Biochemist: Which surface of the target does this nanobody cover? The target is a metallopeptidase family protein from Bacillota.

Target sequence: MGNLNEKYTIDDVHDMLEEIADTIPDVLFEDLQGGIVLIESAKMHPKSINNNLYINGEYVRNNMYNLIRIYYGSIIKTKGHLPRQQFKDKLEEVLIHEFRHHIEFKCNDFSLIKEDKEYIKKYLERYGK

Starting nanobody: QVQLVESGGGLVQAGGTLKLSCAASGSIRSFNMMAWYRQAPGKQRELVASITSDGITNYADSVKGRFTISKDNAENTLYLRMNSLKPEDTAVYYCKALRSSRRLTVEYWGQGTQVTVSS

Co-folded model of the target and the binder:
């Protein structure tokens, strides 16, 4: 039966992430060649003691092929009980957290000009403050 | 929600033939790519073959000339025809499908089907 018992299917999460991604400035997607990959399975943190520490997202650097992974299985297990808007807010938090890693990499790589760095910092502060 | 269900695995003697099927619960026309992966005990899951929506295929070197990937859009099914099977082809075979939008890709996986090749 797959995920028929889940409040939000992977297709529901896909639609929510598309809506969220549409709000993200194009400049934040620069050098993110693999984009955002939504993965059906869960991912357990290596330091999980009782199978209770999930990884919801990760930023992957692969020799100039960078991407963000979002684990549907992990997010459903940890946040799947929430009402729709609260669940979508948590999805956005996960995605923006991974974008922060991408931006940190770009700044250290000196690939951004100063004006772009200031703009990106202002945008991210909306989610960190 | 898309579900992928593999079938057609089993026990076969070396040199034999099997045809794996992966039935999708929805239209496979929406997928940018579908693929077969396999995982032998104690090994990493590896790509066996892939096919794009426009029919471009790719094969692992270990299976070129022996395996053929194909799909049937009307039946919403992905296939893997495996000829000249060797004991080293023994693994669980998994179906994978990718649906991509402008900035987002969704990965779907099947549960796997066991293929065992005896000498």
């Amino acid at each position: 039966m797959g995920n028929l018992n889940e409040k939000y299917t992977i297709d529901d999460v896909h639609d929510m992430l598309e809506e969220i991604a549409d709000t993200i400035p194009d400049v934040l997607f620069e050098d993110l060649q693999g984009g955002i990959v939504l993965i059906e399975s869960a991912k357990m943190h290596p330091k999980s003691i009782n199978n209770n520490l999930y990884i919801n997202g990760e930023y992957v650097r692969n020799n100039m092929y960078n991407l963000i992974r979002i684990y549907y299985g992990s997010i459903i297990k940890t946040k799947g009980h929430l009402p729709r808007q609260q669940f979508k807010d948590k999805l956005e938090e996960v995605l923006i957290h991974e974008f922060r890693h991408h931006i940190e990499f770009k700044c250290n790589d000196f690939s951004l000009i100063k004006e772009d760095k200031e703009y990106i910092k202002k945008y991210l502060e909306r989610y960190g403050k | 929600q898309v579900q992928l269900v593999e079938s057609g695995g089993g026990l076969v003697q070396a040199g034999g033939t099997l045809k794996l099927s992966c039935a999708a619960s929805g239209s496979i026309r929406s997928f940018n790519m579908m693929a077969w992966y396999r995982q032998a005990p104690g090994k990493q899951r590896e790509l066996v073959a892939s096919i794009t929506s426009d029919g471009i295929t790719n094969y692992a070197d270990s299976v070129k000339g022996r395996f053929t990937i194909s799909k049937d859009n009307a039946e919403n099914t992905l296939y893997l025809r495996m000829n000249s099977l060797k004991p080293e082809d023994t693994a669980v075979y998994y179906c994978k499908a990718l649906r991509s939008s402008r900035r987002l890709t969704v990965e779907y996986w099947g549960q796997g089907t066991q293929v065992t090749v005896s000498s």

Structural biologist: It covers an acidic helix and the neighbouring strand, mostly with CDR3, which pairs with that strand backbone to backbone. Numbering runs sequentially along each chain, not by an antibody scheme. All structures and outcomes here are computed predictions, not measurements.

Biochemist: Trial 1 changes the nanobody's CDR3: R to K at position 99, T to I at position 105 and Y to M at position 108. What happens?

Structural biologist: The set is predicted to be tolerated, without benefit, so it is not kept. Positions 99 and 108 release target D11, while new hydrogen bonds to target H14 and E18 may compensate.

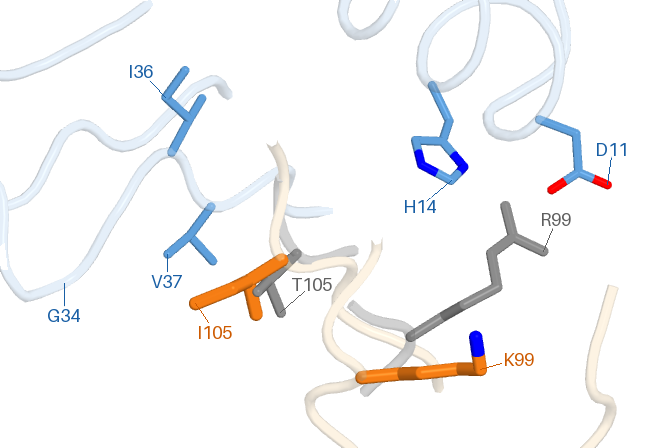
Binder T to I at position 105 and R to K at position 99 (old side chains gray, new orange), with target D11, I36 and V37 (blue). The close-ups each come from a single predicted structure, whose polar contacts are dashed; the description keeps to bonds found in a majority of the models.

Biochemist: Trial 2 is V to K at position 106.

Structural biologist: That is expected to reduce affinity sharply. Valine rests against target I10, H14 and L38, a pocket probably ill suited to a long, charged side chain. No reliable binding arrangement emerges.

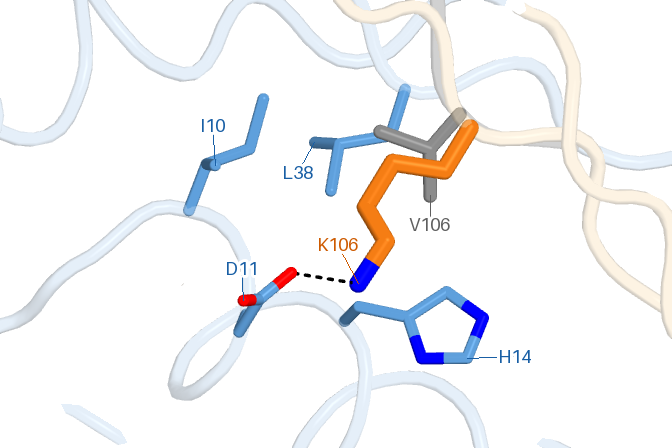
V to K at position 106, beside target I10, H14 and L38.

Biochemist: And trial 3, with S to N at position 101, E to P at position 107 and Y to W at position 108?

Structural biologist: It is predicted to be very damaging, and the nanobody's placement becomes uncertain. Binder E107 pairs with the backbone of target L38. Proline lacks an amide hydrogen and may disrupt that pairing, though its effect is not isolated.

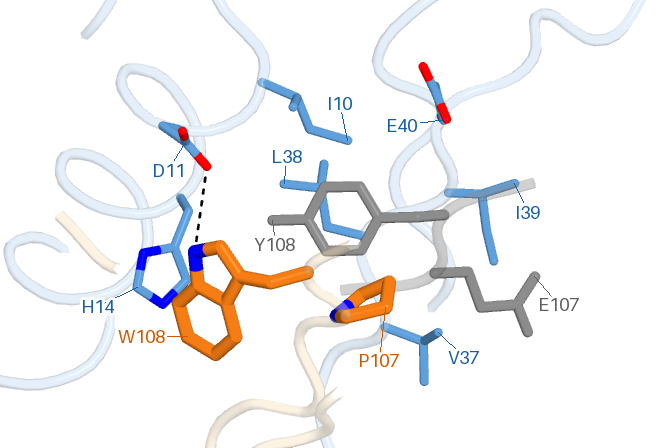
E to P at position 107 and Y to W at position 108, near target I10 and L38.

Biochemist: Trial 4 combines R to K at position 103, T to F at position 105 and V to N at position 106.

Structural biologist: Together they are expected to reduce affinity greatly. The original residues supply a salt bridge to target D26, strand pairing and hydrophobic packing. Without a dependable model, I cannot say which fails.

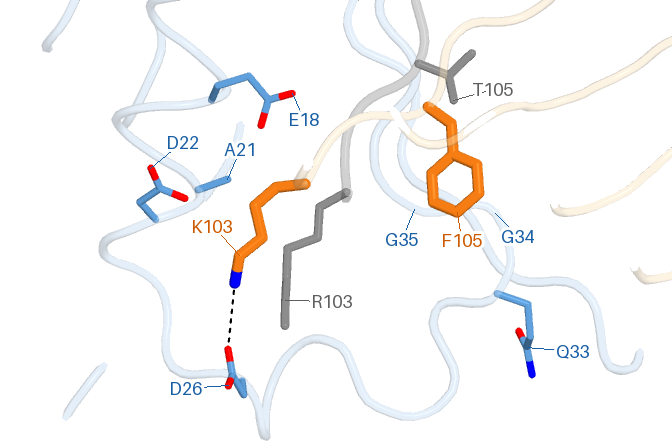
R to K at position 103 and T to F at position 105, near target D26 and G35.

Biochemist: What about Y to I at position 108, in trial 5?

Structural biologist: It is predicted to be damaging. Tyrosine touches target I10 and hydrogen bonds to D11. Isoleucine cannot make that bond, but the complex is too uncertain to establish the cause.

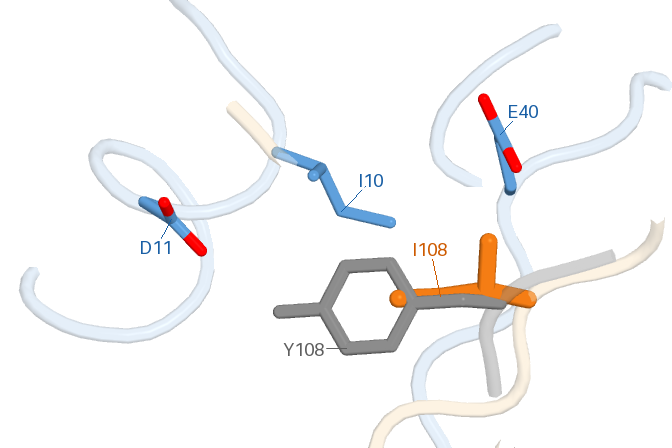
Y to I at position 108, with target I10, D11 and E40.

Biochemist: Trial 6 is L to H at position 104.

Structural biologist: This mutation is predicted to be severely damaging, with no convincing fit. Leucine lies against target H14, L17 and I36, where a polar ring is probably hard to bury.

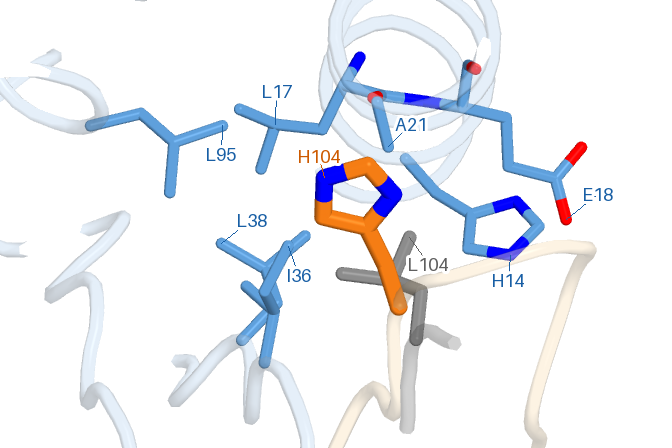
L to H at position 104, overlaid on the earlier pose, with target H14, L17 and I36.

Biochemist: And L to V at position 104, in trial 7?

Structural biologist: That is expected to enhance affinity, giving the best design so far. Valine keeps leucine's partners and adds packing and a backbone hydrogen bond with target E18, while binder R102 gains a salt bridge to target D22. The smaller side chain may let the loop settle closer.

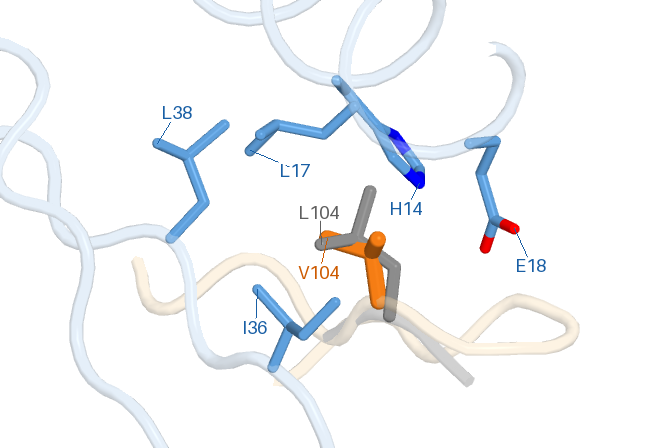
L to V at position 104, among target H14, L17, E18 and I36.

Biochemist: Trial 8 adds R to Q at position 102, R to M at position 103 and E to F at position 107.

Structural biologist: The combination is predicted to be highly damaging and has no trustworthy placement. Removing the arginines forfeits salt bridges to target D22 and D26, plausibly costly on an acidic surface, but position 107 may contribute too.

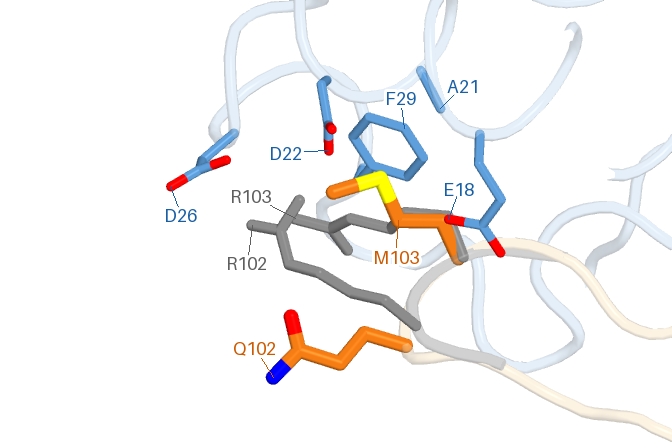
R to Q at position 102 and R to M at position 103, near target D22 and D26.

Biochemist: How does trial 9 fare, with R to Y at position 102, R to K at position 103 and T to Q at position 105?

Structural biologist: It is expected to reduce affinity. Lysine still pairs with target D26, and glutamine adds a hydrogen bond to target G34. Tyrosine loses the salt bridges at position 102, which may outweigh that gain.

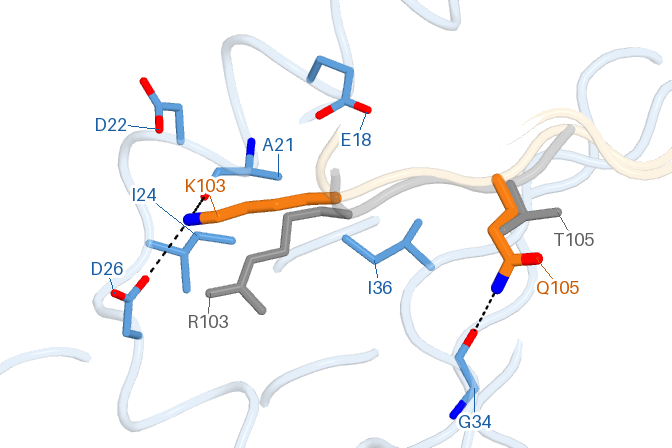
R to K at position 103 and T to Q at position 105, with target D26 and G34.

Biochemist: Trial 10 is S to R at position 30, in CDR1.

Structural biologist: It is predicted to be tolerated. Arginine forms a salt bridge with target D11 where serine has no lasting contact, yet the design ranks about the same, so the mutation is set aside.

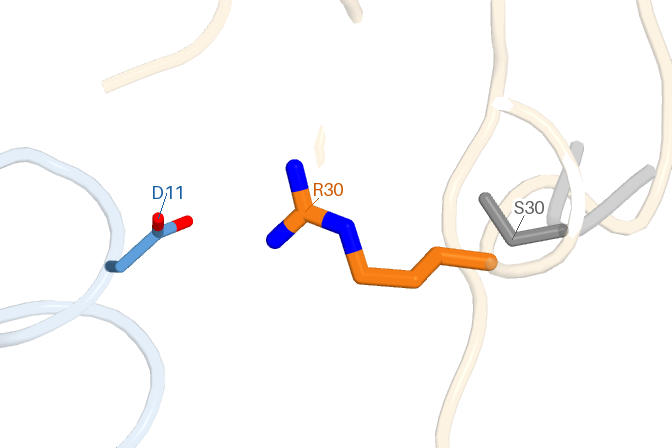
S to R at position 30, with target D11.

Biochemist: What about V to T at position 106, in trial 11?

Structural biologist: It is predicted to be advantageous and joins V104 in the best design so far. Threonine is shaped like valine and still touches target I10 and L38, while hydrogen bonding to H14, so it seems to suit a partly polar pocket. Binder R99 also gains a salt bridge to target D15.

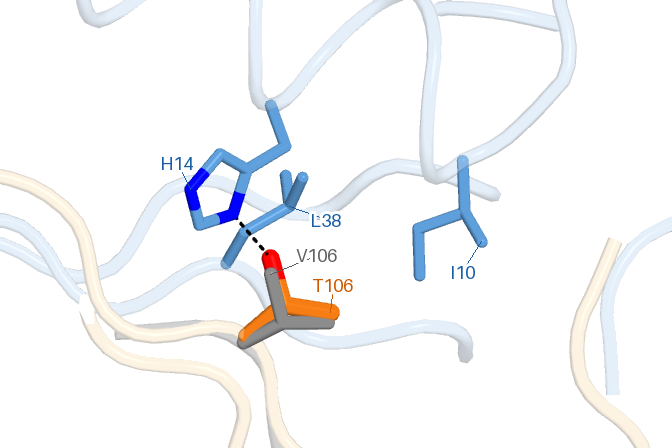
V to T at position 106, beside target I10, H14 and L38.

Biochemist: Trial 12 is Y to Q at position 108.

Structural biologist: Predicted affinity is about unchanged, and tyrosine stays. Glutamine loses the hydrogen bond to target D11 but touches I10 and E40. A new backbone bond between binder E107 and target E40 may help offset the loss.

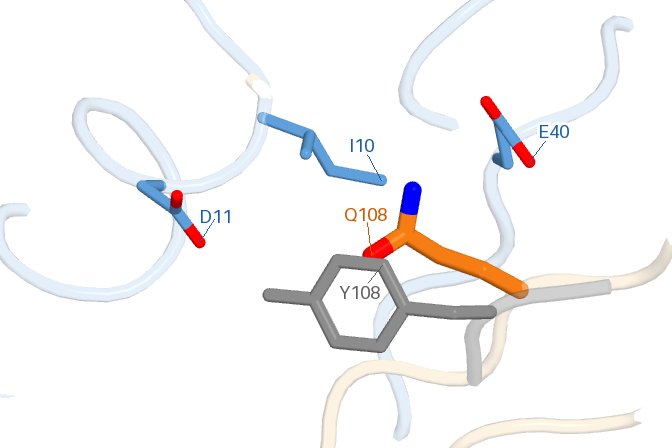
Y to Q at position 108, with target I10, D11 and E40.

Biochemist: Trial 13 brings V to Y at position 104, E to D at position 107 and Y to H at position 108.

Structural biologist: These are expected to reduce affinity substantially, and no clear binding mode results. Tyrosine may overfill valine's place against target L17 and I36, although the other mutations could also disturb contacts with target I39 and D11.

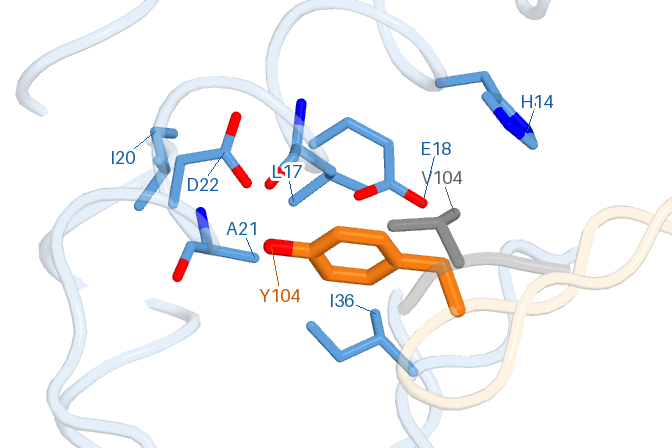
V to Y at position 104, overlaid on the earlier pose, with target L17, E18 and I36.

Biochemist: And trial 14, with S to R at position 30, S to T at position 101 and R to H at position 103?

Structural biologist: The trio is predicted to be advantageous and is carried forward. Arginine pairs with target D11, and threonine keeps serine's hydrogen bonds while adding packing against target H14. Histidine trades the salt bridge to target D26 for an extra hydrogen bond to E18 and packing against E18 and D22. No single mutation can take the credit, and arginine alone is neutral in trial 10.

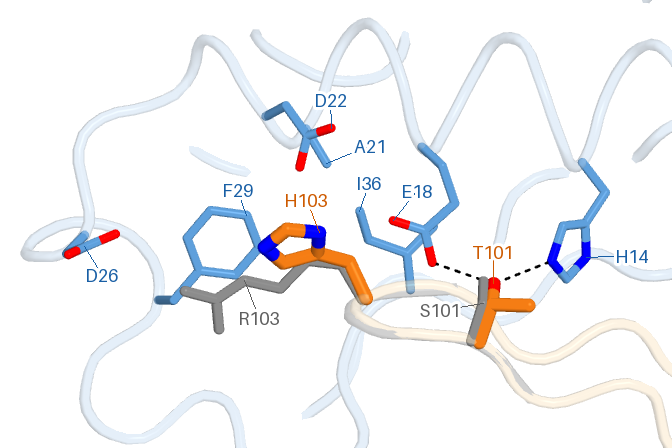
R to H at position 103 and S to T at position 101, with target H14, E18 and D22.

Biochemist: Trial 15 has R to K at position 102, T to Y at position 105 and Y to N at position 108.

Structural biologist: That is predicted to be strongly damaging. Strand pairing survives, but position 102 loses its salt bridge to target D22, and position 108 leaves target I10 and D11, only grazing E40. Either loss could matter.

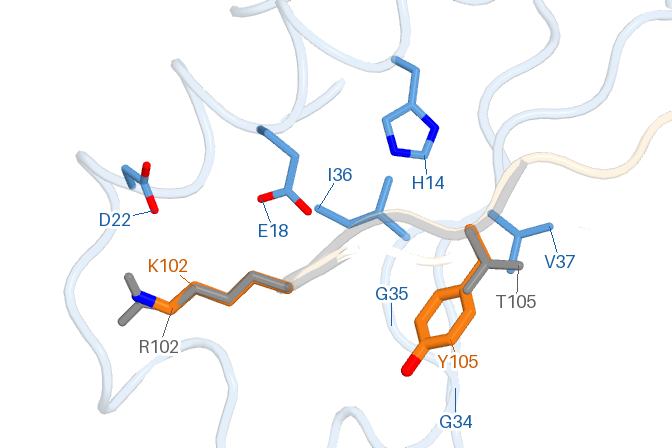
T to Y at position 105 and R to K at position 102, near target D22 and G35.

Biochemist: What about Y to D at position 108, in trial 16?

Structural biologist: It is expected to reduce affinity greatly. Tyrosine's contacts disappear and a negative charge sits close to target E40. Since uncharged glutamine is tolerated here, repulsion is a likely cause.

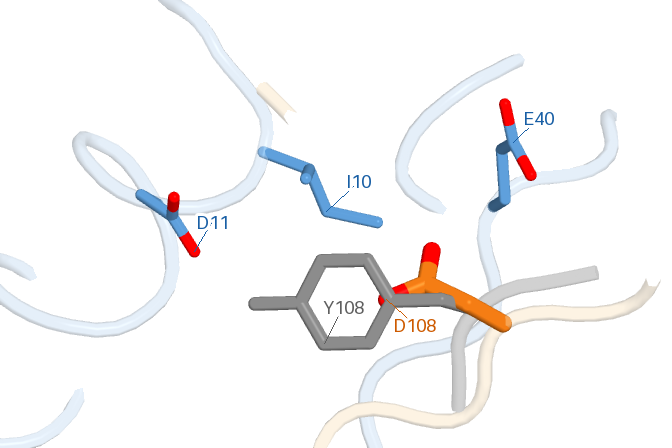
Y to D at position 108, with target I10, D11 and E40.

Biochemist: Trial 17 is R to W at position 30.

Structural biologist: The mutation is predicted to be damaging, so arginine stays. The salt bridge to target D11 goes, and binder Q3 and Y108 lose contact with target I10. Serine also lacks that bridge at no apparent cost in trial 10, so the wider disturbance may matter.

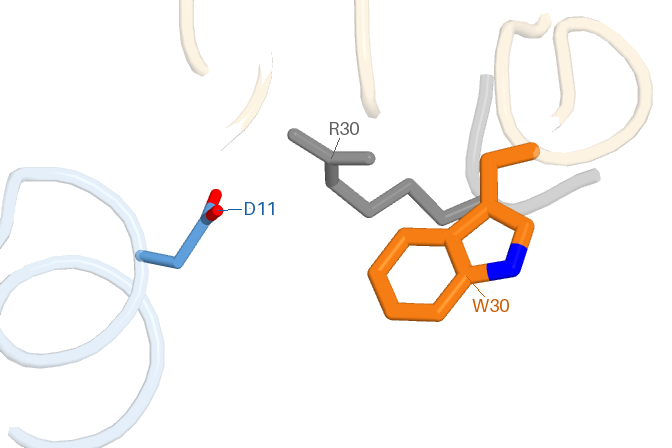
R to W at position 30, with target D11.

Biochemist: Which design is best overall?

Structural biologist: The one from trial 14, carrying R30, T101, H103, V104 and T106. Together these are expected to enhance affinity greatly over the start.

Final nanobody: QVQLVESGGGLVQAGGTLKLSCAASGSIRRFNMMAWYRQAPGKQRELVASITSDGITNYADSVKGRFTISKDNAENTLYLRMNSLKPEDTAVYYCKALRSTRHVTTEYWGQGTQVTVSS

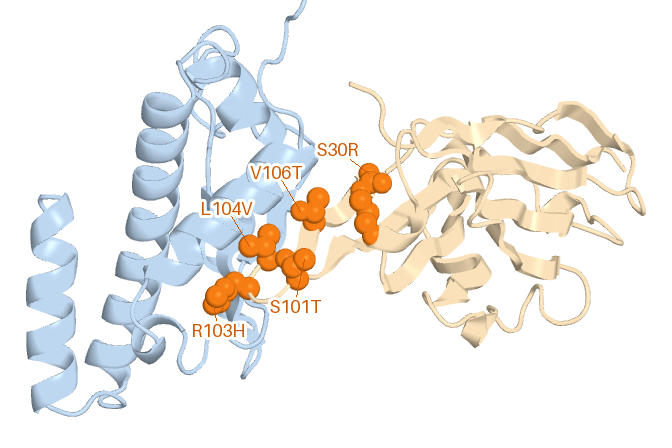
The final complex, with the target pale blue, the binder pale orange and side chains that differ from the start as orange spheres.

Biochemist: What does this target want from a binder?

Structural biologist: The predictions favor a CDR3 whose backbone at positions 103, 105 and 107 pairs with target I36 and L38. The side chains in between do best when compact: hydrophobic valine at 104, and threonine at 106, offering a hydroxyl to target H14.

Around that core, they favor arginines at binder positions 30, 99 and 102, facing target D11, D15 and D22, with binder T101 and H103 hydrogen bonding to target E18, though that evidence comes mostly from combined mutations. Position 108 accepts tyrosine or glutamine. The predictions argue against rings at 104, lysine at 106, isoleucine or aspartate at 108, and probably proline within the paired strand.